# Antibody substitutions against ribosomal protein uS15

This site on bacterial small ribosomal subunit protein uS15 poses a problem of mixed chemistry. Its helices place positively charged lysines and arginines beside hydrophobic side chains, while its loops offer small polar residues and exposed backbone. An antibody Fv has to cover this surface while compensating the polar groups it takes away from water.

Target sequence: MGLDTSTKKQIINDHKLNDSDTGSTEVQIAILTKRILGLTDHLIQHNHDEITRRGLLRLVSQRRKLLRYLKSENTQRYLSIIATLNLRK

Starting Fv: VH: EVQLVESGGGLVQPGGSLRLSCATSGYTRSFPVVHWMRQAPGKGLEWVAGIDSEDGETSHNQRFMDRFTISVDKSTSTAYMQMNSLRAEDTAVYYCARGGSGKNGGLLFTLSVWGQGTLVTVSS VL: DIQMTQSPSSLSASVGDRVTITCRASQDIDFFLNWYQQKPGKAPKLLIYYANNLASGVPSRFSGSGSGTDYTLTISSLQPEDFATYYCQQSDDDAYTFGQGTKVEIK

Modelled complex:
């Protein structure tokens, strides 16, 4: 499940670090989080879709790596994004 | 500044083995995933494998899984690729690369830092 | 594996031309698309990451666009140093894949 351009633009605007930021760690984490929620909602209705379930696990792994990176590089930015997105520490 | 240096390339007979090394210098705690790529003469880039040195997670191009394995030694900041049962079509320049910190930290899933490459020639 | 198809495989252009290279993924890669430049005998150099972000030190004549499965690299006014081979690469999957490359040559 991909995101359309308008949804990406909204996520970027909500999470950018500055007006020129379209690809920071926070932006990427936010976009992955929206994709994860979409796949999770799909799997509620299609709980036997193993292809989608495998894709979800991959996205969760990718987000974990970005969060691990952000935590090591800037703890305050890390705490801010997990609070904003309501993610477990 | 992070630098990557490949070594271990050379001439080998078909069926032989080589171990490639990718030594990392500079500060790297933030970008522990190292990738291997190759490029045969006159051909395009091909991803071979990657390893996350923090948790040991590996990913592999299925074309090479049986013959090429990757590992990392965290104490020396060196990644390795063991290449077995080499064939003529494995002749290529082999690169290691990793992501970088970049502007606002968005380069994790990129290949922004590359080594110089090491040539592997498989010929009888 | 996610397959990446670049178009064209080669092109001839003059200094000052606008150059467009396209890259199509076999599935939606949701902006996890990077562009690289490679000159003979050298390692590739990252130009564009996450579809449309310029890497540090890359001239503003380079730009990236696209979404879903279709992505584009544009060089707005080709310079002599831009004659090279360009690759797209997806990072949506932990098994990275590259396009086959596009060689940009002097006309």
């Amino acid at each position: 499940m991909g995101l359309d351009t308008s949804t990406k633009k909204q996520i970027i605007n909500d999470h950018k670090l500055n007006d020129s930021d379209t690809g920071s760690t926070e932006v990427q984490i936010a976009i992955l989080t929206k994709r994860i929620l979409g796949l999770t909602d799909h799997l509620i209705q299609h709980n036997h879709d193993e292809i989608t379930r495998r894709g979800l696990l991959r996205l969760v792994s990718q987000r974990r790596k970005l969060l691990r990176y952000l935590k090591s590089e800037n703890t305050q930015r890390y705490l801010s994004i997990i609070a904003t997105l309501n993610l477990r520490k | 500044e992070v630098q990557l240096v490949e070594s271990g390339g050379g001439l080998v007979q078909p069926g032989g083995s080589l171990r490639l090394s990718c030594a990392t210098s500079g500060y790297t705690r933030s970008f522990p995933v190292v990738h291997w790529m190759r490029q045969a003469p006159g051909k395009g880039l091909e991803w071979v494998a990657g390893i996350d040195s923090e948790d040991g997670e590996t990913s592999h191009n299925q074309r090479f899984m049986d013959r090429f394995t990757i590992s990392v030694d965290k104490s020396t900041s060196t990644a390795y690729m063991q290449m077995n049962s080499l064939r003529a079509e494995d002749t290529a320049v082999y690169y290691c690369a990793r992501g970088g910190s970049g502007k606002n930290g968005g380069l994790l899933f990129t290949l922004s830092v590359w080594g110089q490459g090491t040539l592997v020639t498989v010929s009888s | 594996d996610i397959q990446m198809t670049q178009s064209p495989s080669s092109l001839s252009a003059s200094v000052g031309d606008r150059v467009t290279i396209t890259c199509r993924a076999s599935q939606d890669i949701d902006f996890f698309l990077n562009w690289y430049q490679q000159k003979p005998g050298k390692a590739p150099k990252l130009l564009i990451y996450y579809a449309n972000n310029l890497a540090s030190g890359v001239p503003s004549r380079f730009s990236g666009s696209g979404s879903g499965t279709d992505y584009t690299l544009t060089i707005s006014s080709l310079q002599p140093e831009d004659f090279a081979t360009y690759y797209c690469q997806q990072s949506d999957d932990d098994a990275y894949t590259f396009g086959q490359g596009t060689k940009v040559e002097i006309k």

All structures and binding effects here are computed, not measured, and may be mistaken. Numbering runs sequentially along each chain. Antibody residues are labelled heavy or light, and all others belong to the target. Each design is compared with the template, the best design so far.

## Heavy L108E and light F31Y

Heavy L108E with light F31Y scores far below the starting template. Heavy Leu108 originally rests against target Lys65, Leu66 and Tyr69, and light Phe31 against Lys8. The variant cannot be placed reliably, so its contacts are unknown. Burying a carboxylate in a leucine's place is a plausible cost, even beside a lysine.

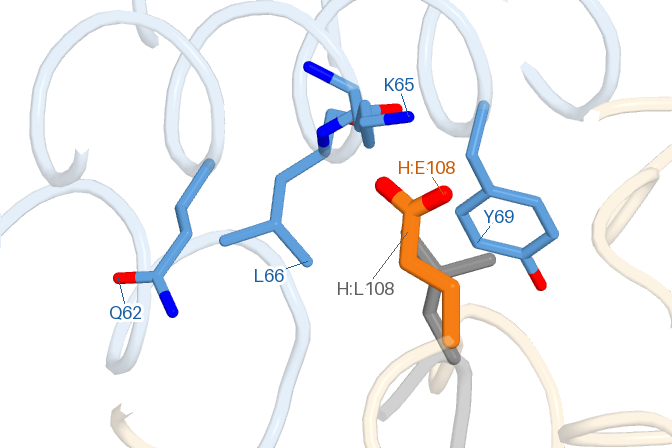
Heavy L108E is overlaid on the template's pose near target Lys65, Leu66 and Tyr69, with the old side chain gray, the new orange and target residues blue. Only one of the repeated predictions is pictured each time, with dashes for its possible hydrogen bonds; the text goes by what most predictions agree on, which may be fewer bonds.

## Heavy G106N and light F31Y

Pairing heavy G106N with light F31Y is computed to be unfavorable. Heavy Asn106 keeps the glycine's backbone hydrogen bond to Gln28 and adds contact with Ser24, while light Tyr31 still meets Lys8. However, heavy Asn104 loses its backbone bond to Thr25, suggesting that the added side chain disturbs CDR-H3.

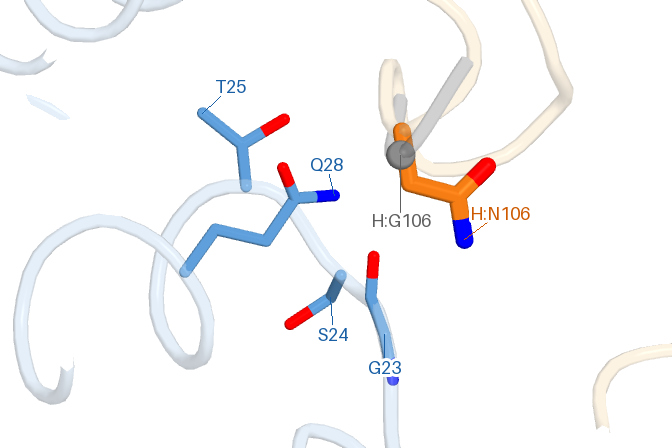
Heavy G106N is shown with target Gly23, Ser24, Thr25 and Gln28.

## Heavy N104D and light Y49S/N52H

With heavy N104D and light Y49S/N52H, the modelled interaction gets weaker. Heavy Asn104 lies against Leu17 and Ser24 and bonds through its backbone to Thr25 and Arg77. Aspartate holds none of these contacts, perhaps because its charge favors water. Light Ser49 loses a marginal contact with Gly23, and light His52 only grazes Thr22, formerly a hydrogen-bond partner.

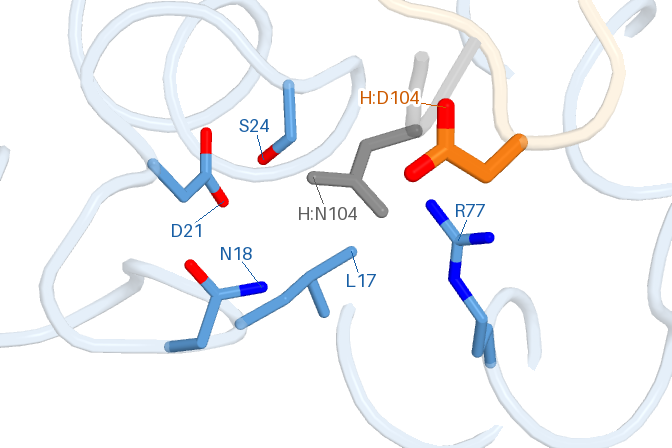
Heavy N104D appears with target Leu17, Ser24 and Arg77.

## Heavy G106Y/L108P and light F32Y

The design carrying heavy G106Y/L108P and light F32Y ranks lower. Heavy Tyr106 engages Tyr69 instead of Gln28, heavy Pro108 retains only Leu66, and heavy Gly105 loses its bond to Thr25. Light Tyr32 contacts Arg35 in place of target Leu32. Removing a glycine while adding a proline probably reshapes the heavy loop.

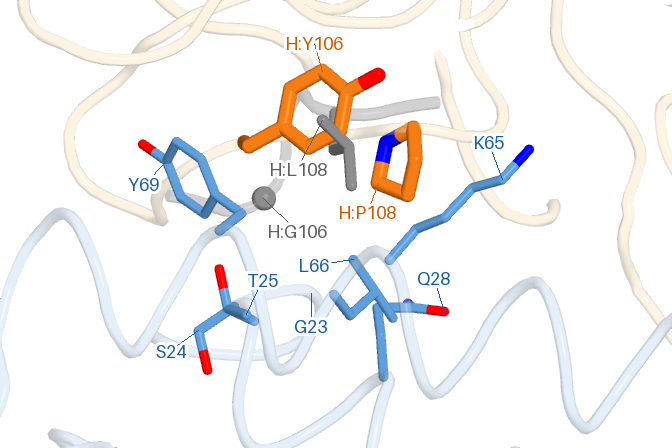
Heavy G106Y/L108P is drawn with target Thr25, Gln28, Leu66 and Tyr69.

## Heavy D52E/N104Y

Heavy D52E/N104Y scores about level with the template and is not kept. Heavy Tyr104 preserves the asparagine's contacts and adds packing and a hydrogen bond with Asn18. Heavy Glu52 keeps the salt bridge to Arg68, but both it and heavy Glu57 lose their bridges to Lys65, which pairs with light Asp94 instead. Gains and losses may cancel.

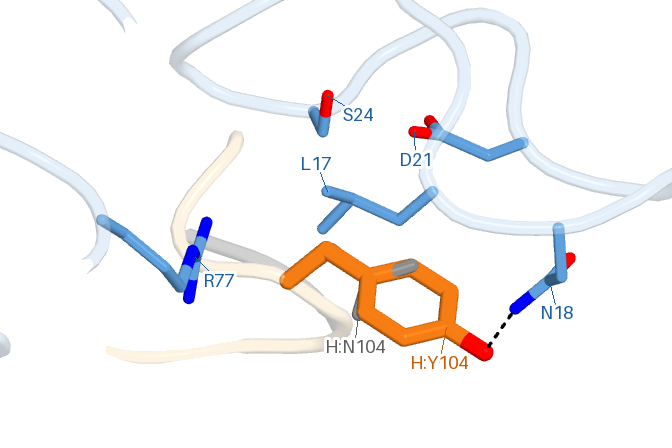
Heavy N104Y is shown beside target Leu17, Asn18 and Ser24.

## Heavy S30M/D52I/G106Q

Heavy S30M/D52I/G106Q ranks far lower. In the template, these positions respectively touch Tyr69, form salt bridges with Lys65 and Arg68, and bond to Gln28. No dependable arrangement emerges for the variant, so contacts cannot show which change matters.

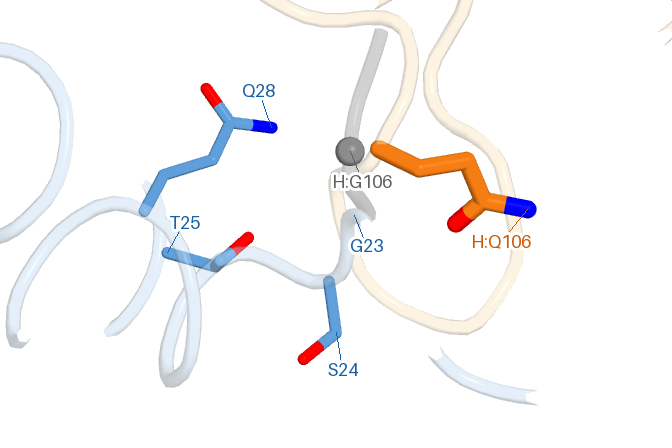
Heavy G106Q appears with target Ser24, Thr25 and Gln28.

## Heavy D52Y/S101D/N104F

Heavy D52Y/S101D/N104F ranks far higher and becomes the template. Heavy Tyr52 trades the salt bridges to Lys65 and Arg68 for packing against Lys65. Heavy Phe104 keeps the asparagine's contacts and reaches Asn18. Heavy Asp101 gains a backbone bond to Tyr69, despite approaching the like charge of Glu73, and heavy Pro32 also settles against Tyr69.

Aromatic rings may suit both the lysine's hydrocarbon stem and the surface around Leu17, as they cost less to remove from water than the groups they replace. The gain belongs to the three substitutions together.

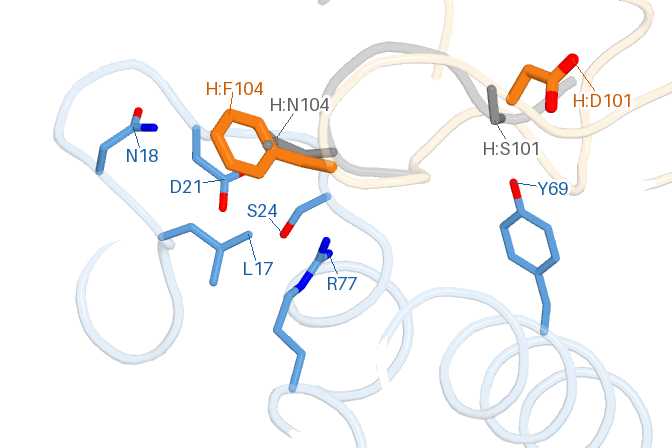
Heavy S101D/N104F is drawn with target Leu17, Asn18, Ser24 and Tyr69.

## Light D28I/F32S

With light D28I/F32S, the modelled interaction gets stronger, and both substitutions join the template. Light Ile28 gives up a hydrogen bond to the Gly2 backbone but covers Met1 as well as Gly2. Light Ser32 loses the ring's contacts with target Gln28 and Leu32 and only brushes Arg35. Meanwhile, light Phe31 reaches target Ile31, light Asn52 bonds to Lys8 and light Ser67 meets Asp4, suggesting that the light chain settles into a better fit.

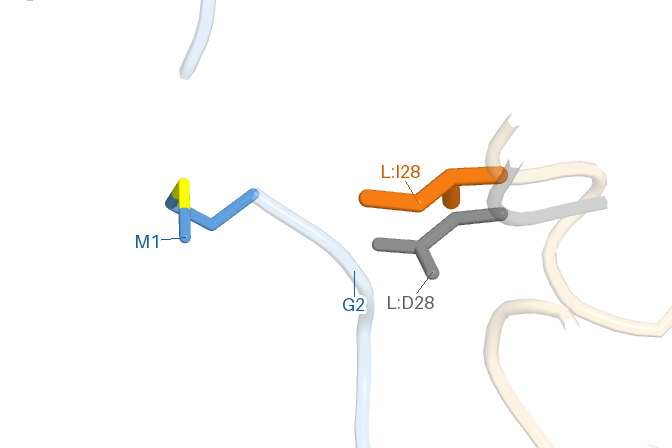
Light D28I is shown beside target Met1 and Gly2.

## Heavy Y52D/E57D and light S32F

Combining heavy Y52D/E57D with light S32F is computed to be strongly unfavorable. Heavy Asp52 recovers its salt bridges, and light Phe32 again meets target Leu32. Heavy Asp57, shorter than glutamate, loses the bridges to Arg64 and Lys65, and heavy Pro32 leaves Tyr69. Reach appears to matter along with charge on this helix.

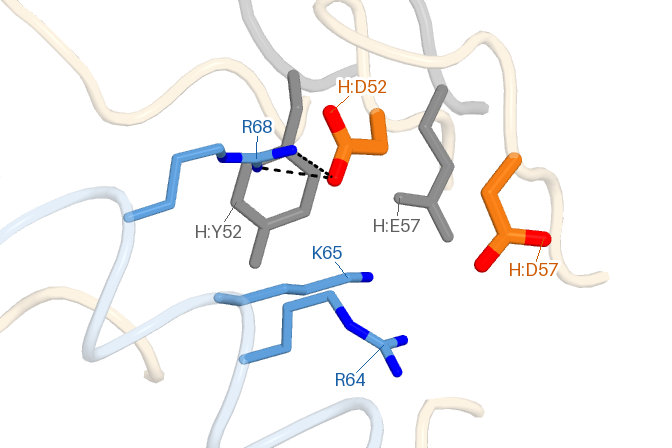
Heavy Y52D/E57D appears with target Arg64, Lys65 and Arg68.

## Heavy Y52L/G102R and light Y50W

Heavy Y52L/G102R with light Y50W scores below the template. Light Trp50 keeps the tyrosine's contacts and adds Thr22, Gly23 and Val27. Heavy Leu52 still meets Lys65, while heavy Arg102 merely skims Tyr69 and Glu73. Elsewhere, heavy Ser30, heavy Pro32 and heavy Glu54 lose Glu73, Tyr69 and Arg68 respectively, which may outweigh the larger ring's coverage.

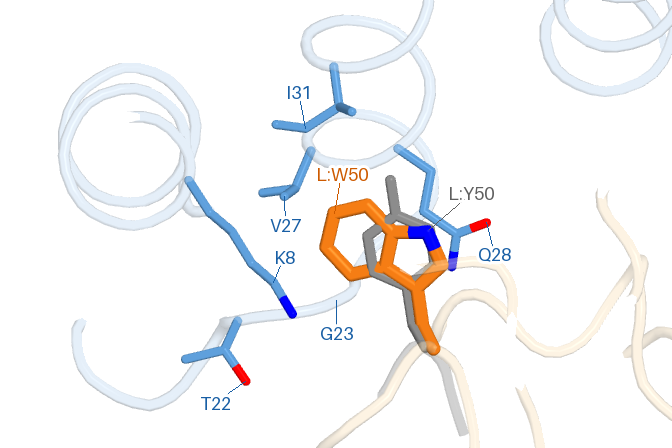
Light Y50W is drawn among target Lys8, Thr22, Val27, Gln28 and Ile31.

## Heavy R29E/F109N

The modelled interaction gets weaker with heavy R29E/F109N. Heavy Arg29 holds Glu73 by a salt bridge and a hydrogen bond, and reversing its charge removes both. Heavy Phe109 spans Gln62, Lys65 and Leu66, whereas the smaller, polar asparagine makes only glancing contact with Gln28 and Leu66. Either loss could explain the result.

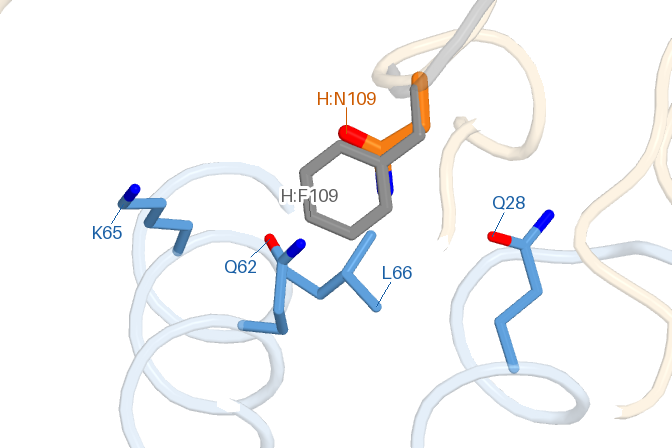
Heavy F109N is shown with target Gln28, Gln62, Lys65 and Leu66.

## Heavy Y52D and light I28D/F31I

Heavy Y52D plus light I28D/F31I scores far below the template. Heavy Asp52 pairs with Lys65 and Arg68, and light Asp28 and light Asp30 with Lys8. Yet light position 28 abandons Met1 and Gly2, light Ile31 lacks the ring's close fit against target Leu3, Lys8 and Ile31, and CDR-H1 loses hydrogen bonds to Glu73. The added salt bridges apparently cannot compensate.

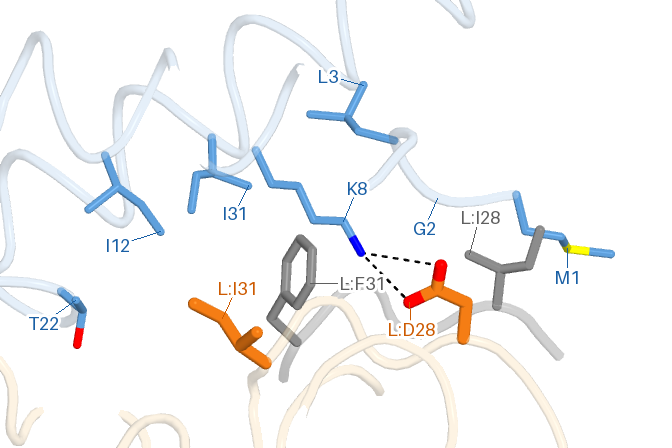
Light I28D/F31I appears with target Met1, Gly2, Leu3, Lys8 and Ile31.

## Heavy R29K/G100R/L108Q

Heavy R29K/G100R/L108Q is computed to be highly unfavorable. The complex is too uncertain to read contacts from. Glutamine brings a polar amide to the leucine's place beside Leu66 and Tyr69, arginine adds bulk where glycine just reaches Tyr69, and lysine may not reproduce the bonds to Glu73. Any of these could contribute.

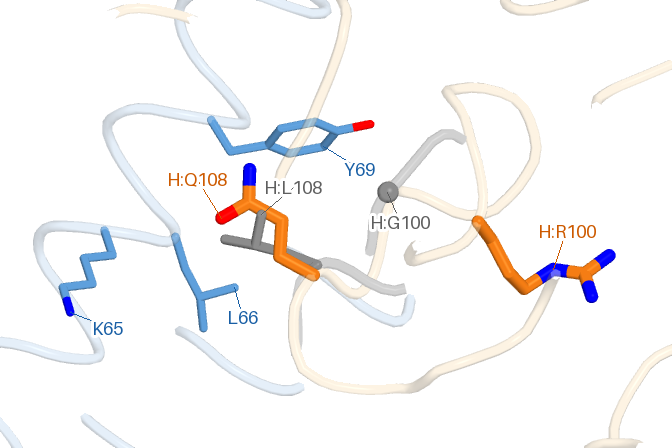
Heavy G100R/L108Q is drawn with target Lys65, Leu66 and Tyr69.

## Heavy Y52D/F104N/G106A

The heavy Y52D/F104N/G106A design ranks lower. Heavy Ala106 keeps the Gln28 bond and adds Ser24 and Thr25, and heavy Asp52 regains its salt bridges. Heavy Asn104, however, leaves Leu17, Asn18 and Ser24 for a backbone bond to Tyr69. Since asparagine reaches Leu17 and Ser24 in the starting design, the nearby alanine may be redirecting the loop.

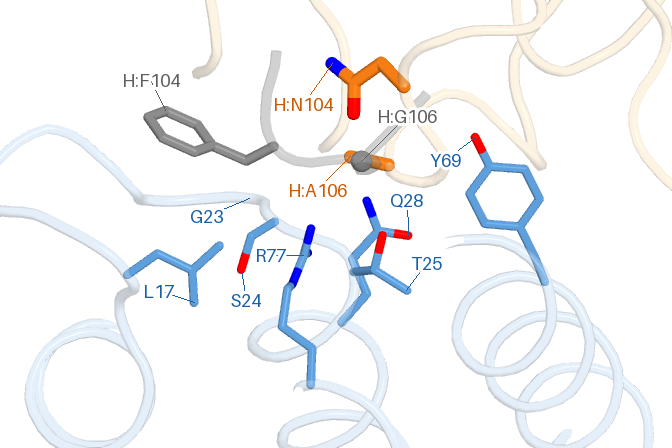
Heavy F104N/G106A is shown with target Leu17, Ser24, Gln28 and Tyr69.

## Heavy Y52I/G106R

With heavy Y52I/G106R, the modelled interaction gets much weaker. Heavy Arg106 retains the Gln28 bond, touches Ser24 and forms a salt bridge with Asp21. Heavy Ile52 loses Lys65 and scarcely reaches Arg68, while heavy Arg29 and heavy Pro32 release Glu73 and Tyr69. The gains on the target loop seem too small to offset these losses along the helices.

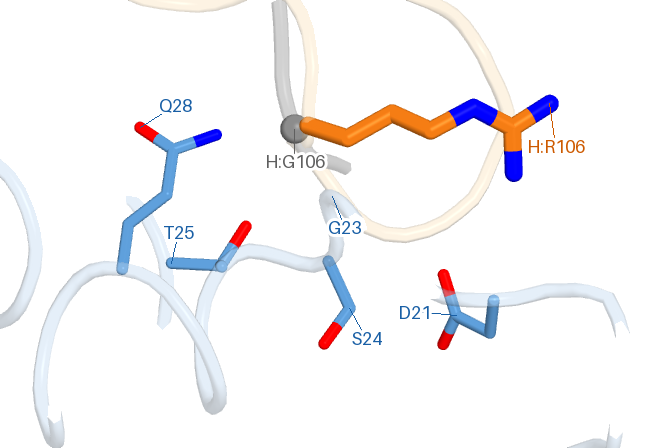
Heavy G106R appears beside target Asp21, Ser24 and Gln28.

## Heavy L108F and light F31V

Heavy L108F with light F31V scores below the template. Heavy Phe108 touches the same residues as leucine, so its contacts reveal no penalty. Light Val31 keeps only a faint contact with Lys8, while light Asp30 loses its packing against Leu3 and light Tyr50 its backbone bond to Lys8. Losing the light-chain ring is a plausible cause, though heavy Arg29 also loses a hydrogen bond to Glu73.

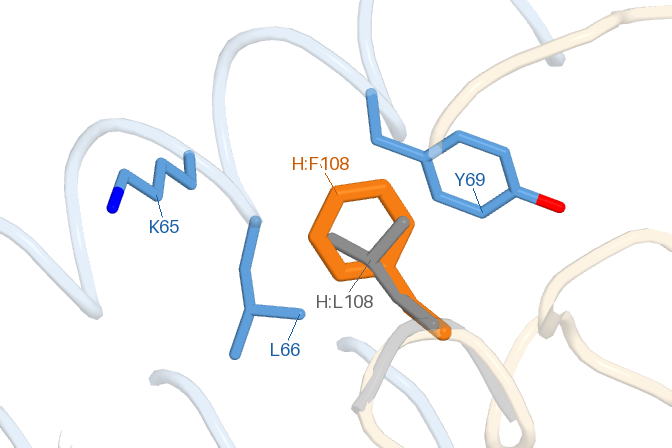
Heavy L108F is drawn with target Lys65, Leu66 and Tyr69.

## What the predictions favor

The best design carries heavy D52Y/S101D/N104F and light D28I/F32S. It ranks far higher than the start, with a confidently predicted interface.

Final Fv: VH: EVQLVESGGGLVQPGGSLRLSCATSGYTRSFPVVHWMRQAPGKGLEWVAGIYSEDGETSHNQRFMDRFTISVDKSTSTAYMQMNSLRAEDTAVYYCARGGDGKFGGLLFTLSVWGQGTLVTVSS VL: DIQMTQSPSSLSASVGDRVTITCRASQIIDFSLNWYQQKPGKAPKLLIYYANNLASGVPSRFSGSGSGTDYTLTISSLQPEDFATYYCQQSDDDAYTFGQGTKVEIK

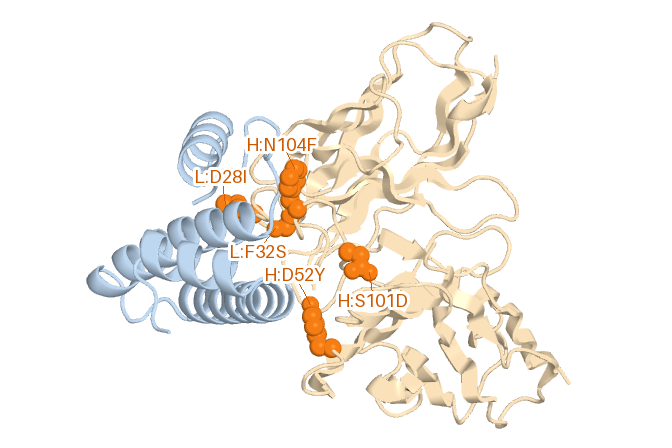
The final complex shows the target in pale blue and the Fv in pale orange, with substituted side chains as orange spheres.

Every design changes several residues, so preferences at single positions are inferences. At the center, the predictions favor hydrophobic side chains, heavy Leu108 and heavy Phe109, against the helix bearing Lys65, Leu66 and Tyr69. They favor aromatic rings nearby, with heavy Tyr52 on Lys65 and heavy Phe104 on Leu17, Asn18 and Ser24. Heavy Gly105 and heavy Gly106 supply backbone bonds to Thr25 and Gln28.

Toward the target's N-terminus, the favored combination is nonpolar light Ile28, aromatic light Phe31 and light Tyr50, and small light Ser32. Complementary charges complete the interface: heavy Arg29 with Glu73, heavy Asp55 with Arg68, heavy Glu57 with Arg64 and Lys65, and light-chain aspartates with Arg35, Arg58 and Lys65.

The predictions argue against polar residues at heavy 108 or 109, replacing heavy Gly106, and shrinking light Phe31. Although this surface is basic, they also disfavor giving up close packing for additional salt bridges.